# Replacing residues in an antibody against a DnaD domain protein

The target is a bacterial DnaD domain protein, possibly a single domain of it.

Target sequence: MSHIFKYISNNLEMIQSPIKVQQLEYILNDFKDNKLDIVTVATDYCKENNKGINYLIKVLENWNKEGVDTKDK

The binder is an antibody Fv.

Starting design: VH: EVQLVESGPSLVKPSQTLSLTCSVTGDSITNNAWNWIRKFPGNKLEFMGYIFYDGSTFYKPSLKSRISITRDTSKNQYFLQLNSVTAEDTATYYCARIDVTSLSKLNSFDYWGQGTSVTVSS VL: DIQMTQTTSSLSASLGDGITISCRASQDIYNGLNWYQQKPDGTVKLLIYYASNLHSGVPSRFSGSGSGTDYSLTISNLEQEDIATYFCQQGFDDPATFGGGTKLEIK

Folding the sequences together gives this model.
């Protein structure tokens, strides 16, 4: 978890809301061994498209629903 | 049953600090998130900030220079301090809880206090 | 900040009627929309969370719907205790923001 939040902060934005941190943790707990890889791809996508943390949360929620488990997806 | 009760002065002079207490029963303030919301004359509601179960805080950016939210876990109470008040801070002040135990509930205020009316006037 | 608009500031209806209260967000809020009831005595209660989920203890004659930027609260079979002001609130982006309220009166 700490590596994941460090990547988001370094590449997108510092998450200032504890509730947003909690929301993201709930979403990420459903992913298994690929958490950092998935977050890396999603965060890079958000950065490239000038999207913030709320959009990242949405992307990760959608990917979880679709069963995405590799960064190739 | 979760209950929240606001207390504090009903009249505060301009430039002073507004200080309010929220007393919580039915839940520990070391769970969930504990908020301050105010309602201005004319029915406009404004979220002000919260203290999270771990003691960390979040404040509405426009208030950040004047607001402080603290707690006393031994009394199960949390507090609002709003510095340098003006007549524009006249409002009814509410405490409210966010249930942070599930994803769908995270951003709703599920229990509110009855509110306390505060007038800022000379 | 996301602006929340309730264009109808007051409604008048008869007991037993159904009514719909509208709420519009200035951008997509992805169902992060909640509804509250404030009674004349000042008591505030959560009715609906995440657009359509009924909060515990709320009568089933209340329902929420909508998506994107457009959301609605429906009250069927109006009762005397439904005299209140109803507020929408978005919980998608910080800070939380509220609609201006819709006051319901019963003839």
């Amino acid at each position: 978890m700490s590596h994941i939040f460090k990547y988001i902060s370094n590449n997108l934005e510092m998450i200032q809301s504890p509730i947003k941190v909690q929301q993201l943790e709930y979403i990420l707990n459903d992913f298994k061994d690929n958490k950092l890889d998935i977050v890396t791809v999603a965060t890079d996508y958000c950065k490239e498209n000038n999207k913030g943390i709320n959009y990242l949360i949405k992307v990760l929620e959608n990917w979880n629903k679709e069963g995405v488990d590799t960064k190739d997806k | 049953e979760v209950q929240l009760v606001e207390s504090g002065p009903s009249l505060v002079k301009p430039s002073q600090t507004l200080s309010l207490t929220c007393s919580v029963t039915g839940d520990s303030i070391t769970n969930n998130a504990w908020n301050w919301i105010r309602k201005f004359p004319g029915n406009k509601l404004e979220f002000m900030g919260y203290i999270f179960y771990d003691g960390s805080t979040f404040y509405k950016p426009s208030l950040k220079s004047r607001i402080s939210i603290t707690r006393d876990t031994s009394k199960n109470q949390y507090f609002l301090q709003l510095n340098s008040v003006t007549a524009e801070d006249t409002a009814t002040y509410y405490c409210a809880r966010i249930d942070v135990t599930s994803l769908s509930k995270l951003n709703s205020f599920d229990y509110w206090g009855q509110g306390t009316s505060v007038t800022v006037s000379s | 900040d996301i602006q929340m608009t309730q264009t109808t500031s007051s409604l008048s209806a008869s007991l037993g009627d159904g009514i719909t209260i509208s709420c519009r967000a200035s951008q997509d809020i992805y169902n992060g929309l909640n509804w509250y009831q404030q009674k004349p005595d000042g008591t505030v209660k959560l009715l609906i969370y995440y657009a359509s989920n009924l909060h515990s203890g709320v009568p089933s004659r209340f329902s929420g719907s909508g998506s994107g930027t457009d959301y609605s609260l429906t009250i069927s079979n109006l009762e005397q205790e439904d005299i209140a002001t109803y507020f929408c609130q978005q919980g998608f982006d910080d800070p939380a923001t509220f609609g201006g309220g819709t006051k319901l009166e019963i003839k």

The site spans target loop residues Q16 and S17 and helical stretches from P18 to Y26 and N54 to E61. Binder residues are marked VH or VL and numbered sequentially along each chain; unmarked residues are the target's. All structures and outcomes here are computed, not measured, and real binding may differ.

Each variant is compared with the parent sequence, the best design so far. Its replacements carry forward only where stated.

## VH Y50->R, VL Y30->G

Q: Is VH Y50->R with VL Y30->G predicted to improve on the parent sequence?

A: No, a large step backward. In the parent, VH Y50 (CDR-H2) hydrogen-bonds to S17 and the I19 backbone while covering P18 and I19. VL Y30 (CDR-L1) rests against K58. Without these rings, no reliable pose emerges, and either loss could be responsible.

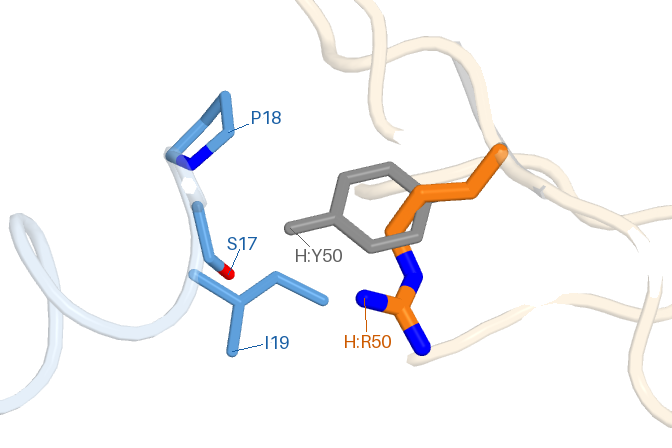
VH Y50->R (old side chain gray, new orange) is overlaid on the parent pose beside target S17, P18 and I19 (blue). Throughout, dashed lines are the polar contacts of just the one model drawn; the discussion ignores those that don't recur across predictions.

## VH Y50->D, V100->I, S102->A

Q: Categorise the predicted effect of VH Y50->D, V100->I and S102->A: affinity-enhancing, affinity-reducing or affinity-neutral?

A: Strongly affinity-reducing, with no dependable pose. In the parent's CDR-H3, the VH V100 backbone bonds to Y26, which VH S102 only grazes. Both variants so far put a charge at VH 50, plausibly a poor match for nonpolar P18 and I19.

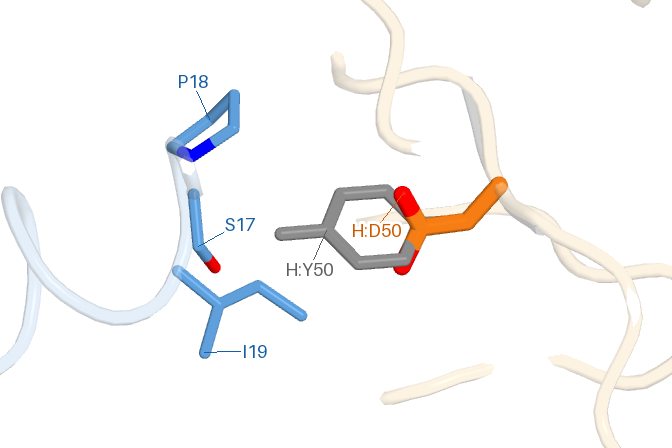
VH Y50->D is overlaid on the parent pose near S17, P18 and I19.

## VH Y53->K, VL Y50->R

Q: How is VH Y53->K with VL Y50->R expected to fare?

A: It fares better and becomes the parent sequence. VH K53 (CDR-H2) keeps the tyrosine's hydrogen bond to Q22. VL Y50 (CDR-L2) merely brushed K58, whereas arginine forms a salt bridge with E61, perhaps outweighing repulsion from nearby K58 and K65. VH V100 also gains contact with I19.

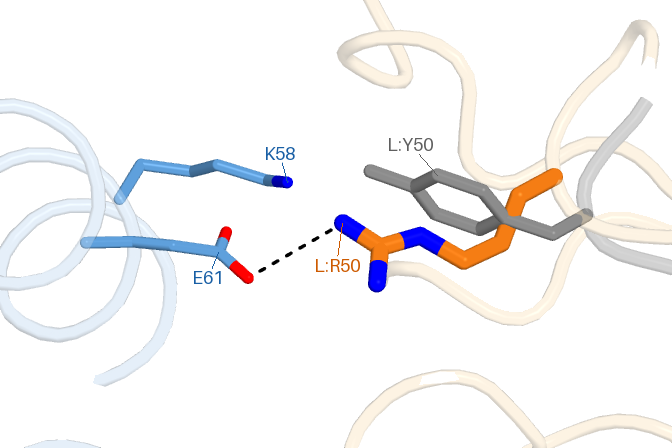
VL Y50->R is shown with K58 and E61.

## VH I98->P, VL D93->S

Q: Does VH I98->P with VL D93->S show enhanced predicted affinity?

A: No, greatly diminished. The parent's VH I98 (CDR-H3) lies against I19, and VL D93 (CDR-L3) hydrogen-bonds to N54. The variant has no trustworthy pose. Proline restricts the backbone and may distort CDR-H3.

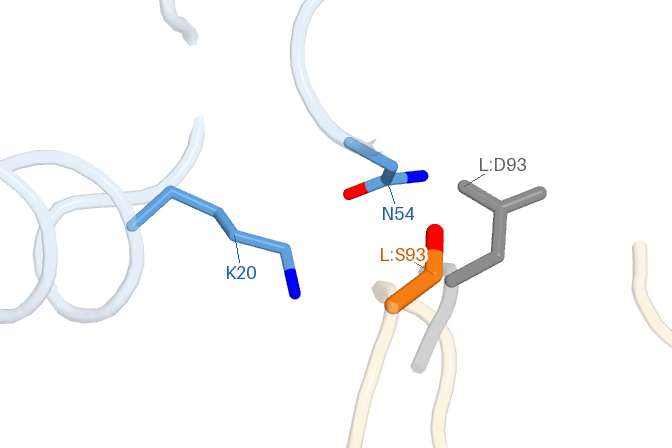
VL D93->S is overlaid on the parent pose near K20 and N54.

## VH T57->Y, I98->V

Q: Is the VH T57->Y, I98->V variant predicted to be an improvement?

A: No, roughly equal. VH 57 (CDR-H2) stays peripheral, skimming P18 and now Q16. The smaller VH V98 still meets I19. VL Y30 gains contact with Y55, while VH V100 loses I19.

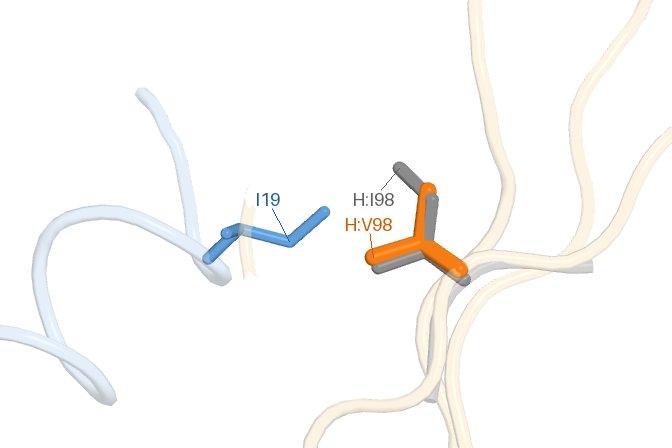
VH I98->V is shown with I19.

## VH I98->T, VL G32->D, VL A51->T

Q: Which predicted affinity category fits VH I98->T with VL G32->D and A51->T?

A: Affinity-enhancing, and all three replacements carry forward. VH T98, branched like isoleucine, still touches I19. VL D32 (CDR-L1) forms a salt bridge with K58 where glycine made no lasting contact, a possible source of the gain. VL 51 (CDR-L2) remains out of contact. Elsewhere, VL Y30 reaches Y55 and the VL G91 backbone bonds to K20, though VH T101 loses its backbone bond to Y26.

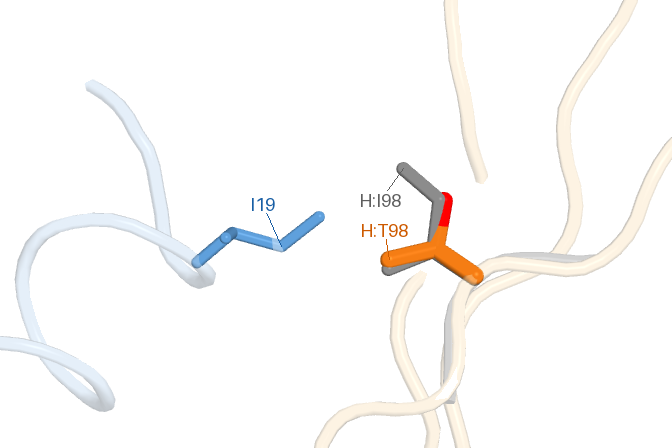
VH I98->T is shown beside I19.

## VH S102->L, VL R50->Y, VL T51->A

Q: How does VH S102->L with VL R50->Y and T51->A fare in the prediction?

A: It fares worse. VL Y50 hydrogen-bonds to K58 but gives up the E61 salt bridge, the likeliest cost. Neither VH L102 nor VL A51 engages the target, and VH V100 leaves I19.

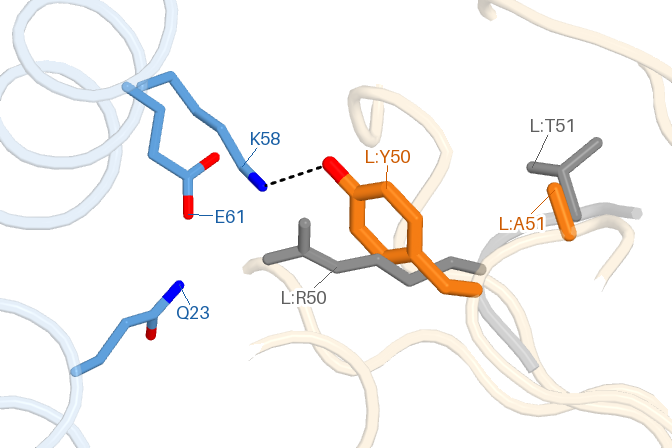
VL R50->Y and T51->A are shown with Q23, K58 and E61.

## VH F52->I, T101->V

Q: Is affinity predicted to be enhanced by VH F52->I and T101->V?

A: No, diminished. The VH F52 ring (CDR-H2) spans P18, I19 and Q22, but isoleucine reaches only P18. VH K53 loses Q22 and VH T98 loses I19, and new contacts elsewhere apparently cannot compensate. VH 101 (CDR-H3) only brushes Y26 either way.

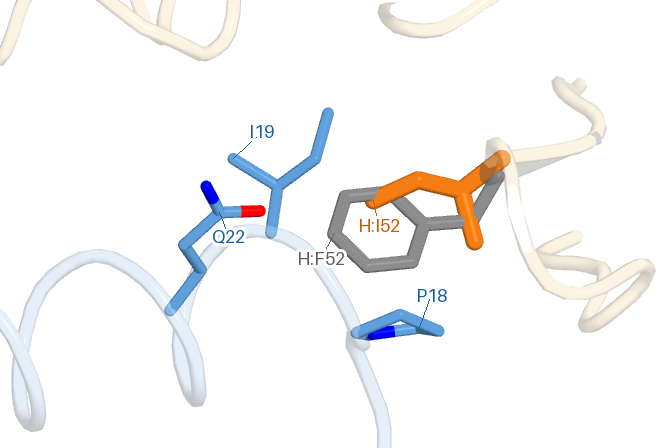
VH F52->I is shown with P18, I19 and Q22.

## VH T57->H, VH L106->M, VL D32->F

Q: Is VH T57->H and L106->M with VL D32->F a predicted improvement?

A: No, roughly equal. VH H57 still just grazes P18. VH M106 (CDR-H3) retains leucine's contacts with Q23 and Y26, trading I19 for Q22. VL F32 lies against K58, suggesting that packing on this lysine might substitute for a salt bridge.

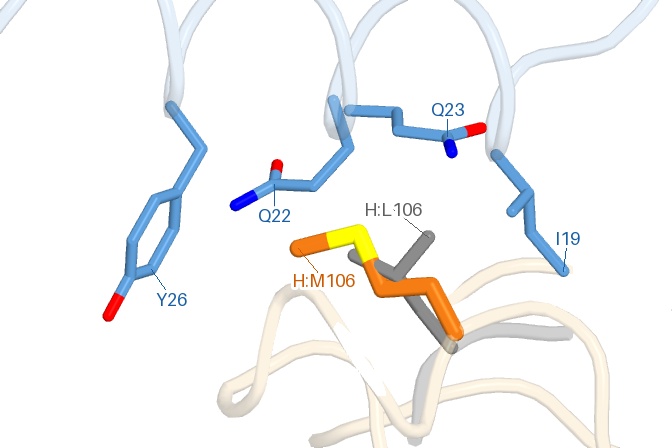
VH L106->M is shown with I19, Q22, Q23 and Y26.

## VH F52->L, VH S102->R, VL D93->E

Q: How would you categorise the predicted affinity effect of VH F52->L and S102->R with VL D93->E?

A: Strongly affinity-reducing. VH L52 holds only P18, and again VH K53 loses Q22 and VH T98 loses I19. The longer VL E93 forfeits the N54 hydrogen bond, and VH R102 finds no steady partner.

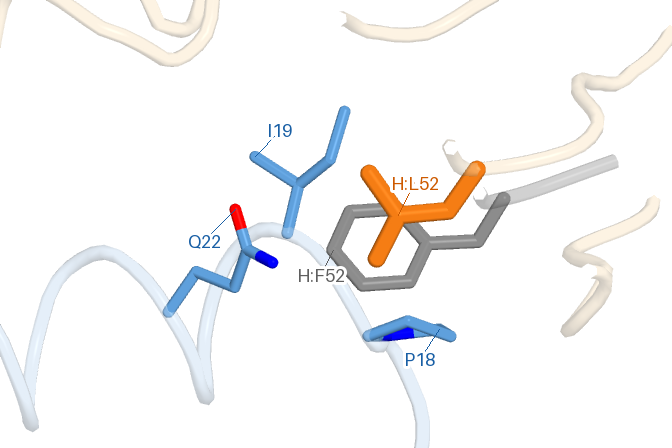
VH F52->L is shown beside P18, I19 and Q22.

## VH A33->V, VH L106->F, VL R50->L

Q: How should VH A33->V and L106->F with VL R50->L fare, according to the prediction?

A: It fares worse. VH V33 (CDR-H1) still meets I19 and VH F106 adds Q22, but VH T98 and V100 lose I19, possibly through crowding. Uncharged VL L50 loses the E61 salt bridge.

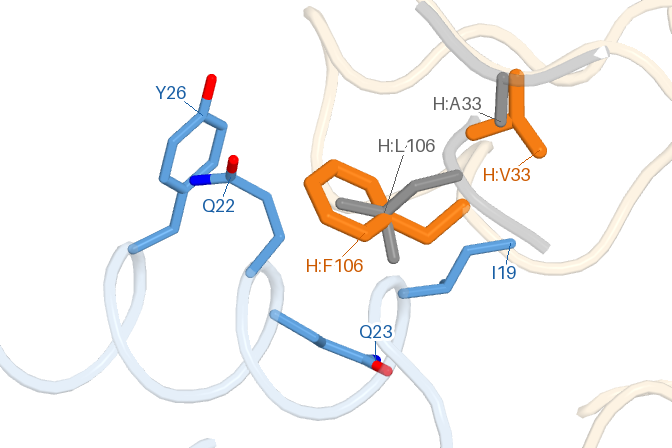
VH L106->F and A33->V are shown with I19, Q22, Q23 and Y26.

## VL F92->W, D93->L

Q: Do VL F92->W and D93->L enhance modelled affinity?

A: No, it is diminished. VL W92 (CDR-L3) adds contact with Y55 but loses the parent's backbone bonds to K20 and N54. VL L93 touches N54 without a polar group to bond with, and the VL D32 salt bridge disappears. Extra bulk seems a poor exchange for these polar contacts.

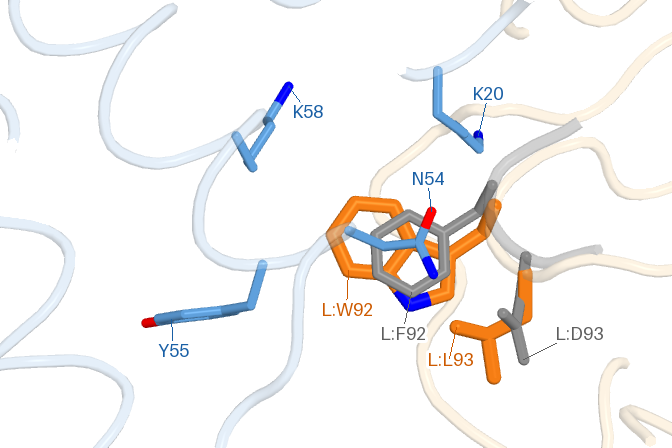
VL F92->W and D93->L are shown with K20, N54, Y55 and K58.

## VH Y50->R, VL F92->I

Q: Is VH Y50->R with VL F92->I expected to improve on the parent sequence?

A: No, a large step backward, with no credible pose. It removes the VL F92 ring from N54 and K58, and once more puts a charge where VH Y50 covers P18 and I19.

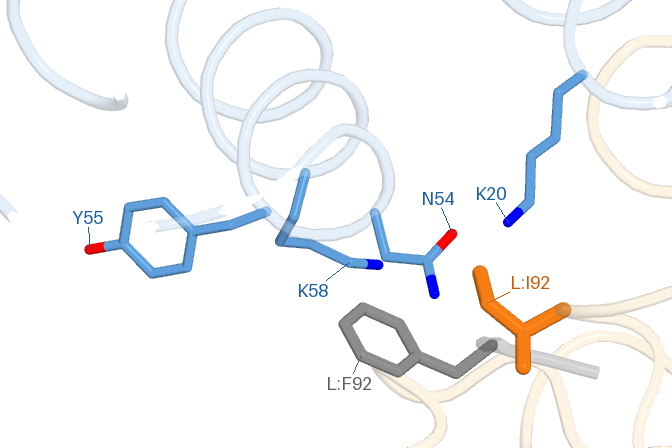
VL F92->I is overlaid on the parent pose near K20, N54, Y55 and K58.

## VH F52->L, F58->W, L103->I

Q: In which predicted affinity category do VH F52->L, F58->W and L103->I fall?

A: Strongly affinity-reducing. VH W58 (CDR-H2) extends from S17 to P18, and VH I103 (CDR-H3) keeps Q23 and I27. However, VH L52 reaches only P18, while VH A33 and T98 lose I19 and VH K53 loses Q22. This recurring pattern suggests that the VH F52 ring positions its neighbours.

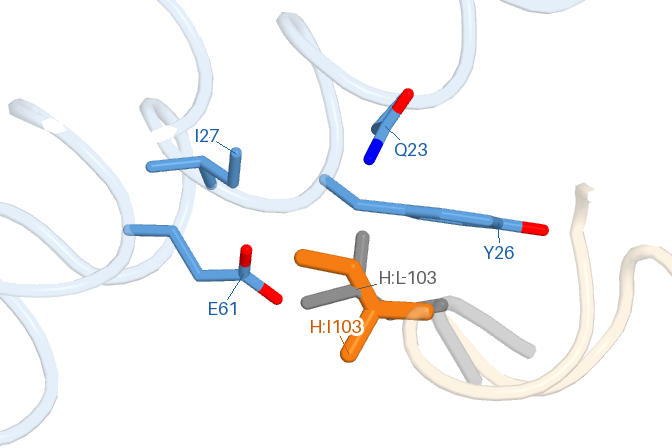
VH L103->I is shown with Q23, Y26, I27 and E61.

## VH L103->P, VL G91->Q, VL D93->S

Q: How is VH L103->P with VL G91->Q and D93->S predicted to fare?

A: It fares better and becomes the parent sequence. VH P103 trades Q23 and I27 for Y26, and may stiffen its loop. VL Q91 (CDR-L3) keeps the backbone bond to K20, and VL S93 still bonds to N54. The contacts do not clearly explain the gain, but serine's tolerance here points to VH I98->P as the earlier problem.

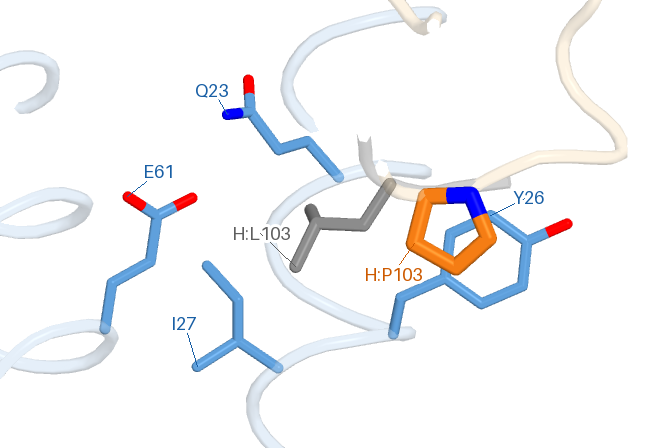
VH L103->P is shown beside Q23, Y26, I27 and E61.

## VH T101->I, VH L106->T, VL S93->N

Q: Does VH T101->I and L106->T with VL S93->N show enhanced computed affinity?

A: No, diminished. VH I101 stays peripheral and VL N93 preserves the N54 bond. The likelier cost is the short VH T106, which keeps Q23 but loses I19 and Y26. The VH V100 backbone bond also moves from Y26 to Q22.

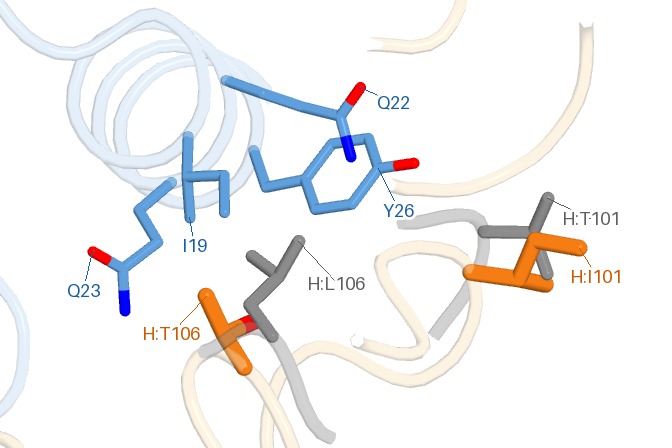
VH L106->T and T101->I are shown with I19, Q22, Q23 and Y26.

## VH Y50->F, P103->K, N107->G

Q: Are VH Y50->F, P103->K and N107->G predicted to bring an improvement?

A: No, a large step backward. Lacking a hydroxyl, VH F50 loses the bonds to S17 and the I19 backbone, lying instead against Q16, S17, P18 and V21 in a shifted pose. VH K103 scarcely reaches Y26, and VH G107 (CDR-H3) loses asparagine's bond to Q23. Any of these could contribute.

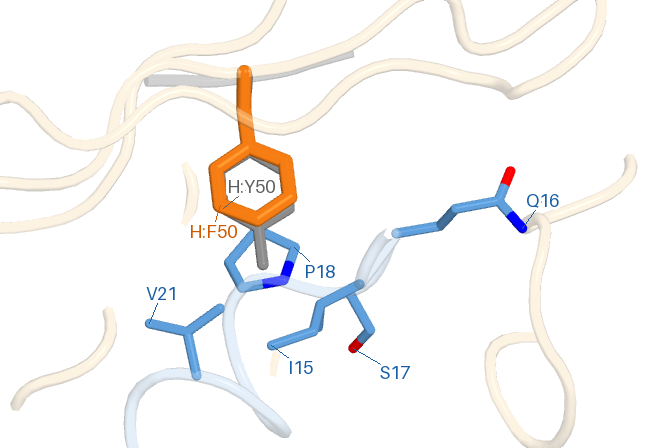
VH Y50->F is shown near I15, Q16, S17, P18 and V21, with the old binder overlaid on the new pose.

## What the predictions favor

The best design carries VH Y53->K, I98->T and L103->P with VL G32->D, Y50->R, A51->T, G91->Q and D93->S. It is predicted to be far better than the start, with moderate confidence in its interface.

Final design: VH: EVQLVESGPSLVKPSQTLSLTCSVTGDSITNNAWNWIRKFPGNKLEFMGYIFKDGSTFYKPSLKSRISITRDTSKNQYFLQLNSVTAEDTATYYCARTDVTSPSKLNSFDYWGQGTSVTVSS VL: DIQMTQTTSSLSASLGDGITISCRASQDIYNDLNWYQQKPDGTVKLLIYRTSNLHSGVPSRFSGSGSGTDYSLTISNLEQEDIATYFCQQQFSDPATFGGGTKLEIK

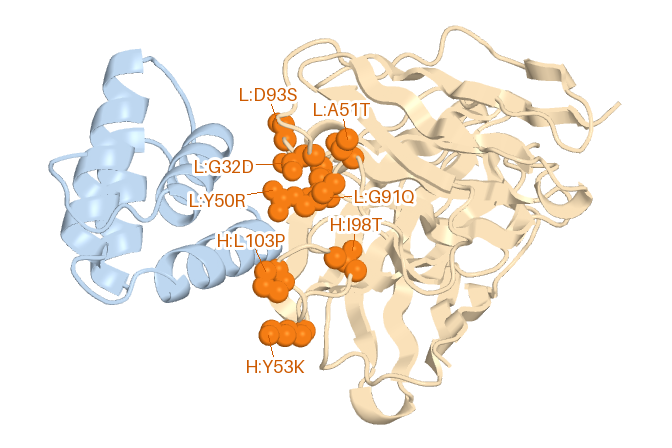
The final complex shows the target in pale blue, the binder in pale orange and the changed side chains as orange spheres.

Because replacements came in groups, individual preferences are inferences. Around S17, P18 and I19, the predictions favor VH Y50, with both ring and hydroxyl, beside aromatic VH F52. VH 98 accepts isoleucine, valine or threonine. Along Q22, Q23 and Y26, they favor a hydrogen-bonding VH 53, leucine or methionine at VH 106, and proline at VH 103.

Across K20 and the N54 to E61 helix, they favor VL R50 opposite E61, aspartate or perhaps phenylalanine at VL 32 against K58, VL F92, and a short polar VL 93 for N54.

They disfavor charge at VH 50, aliphatic side chains at VH 52, proline at VH 98, shortening VH 106, and giving up the E61 salt bridge.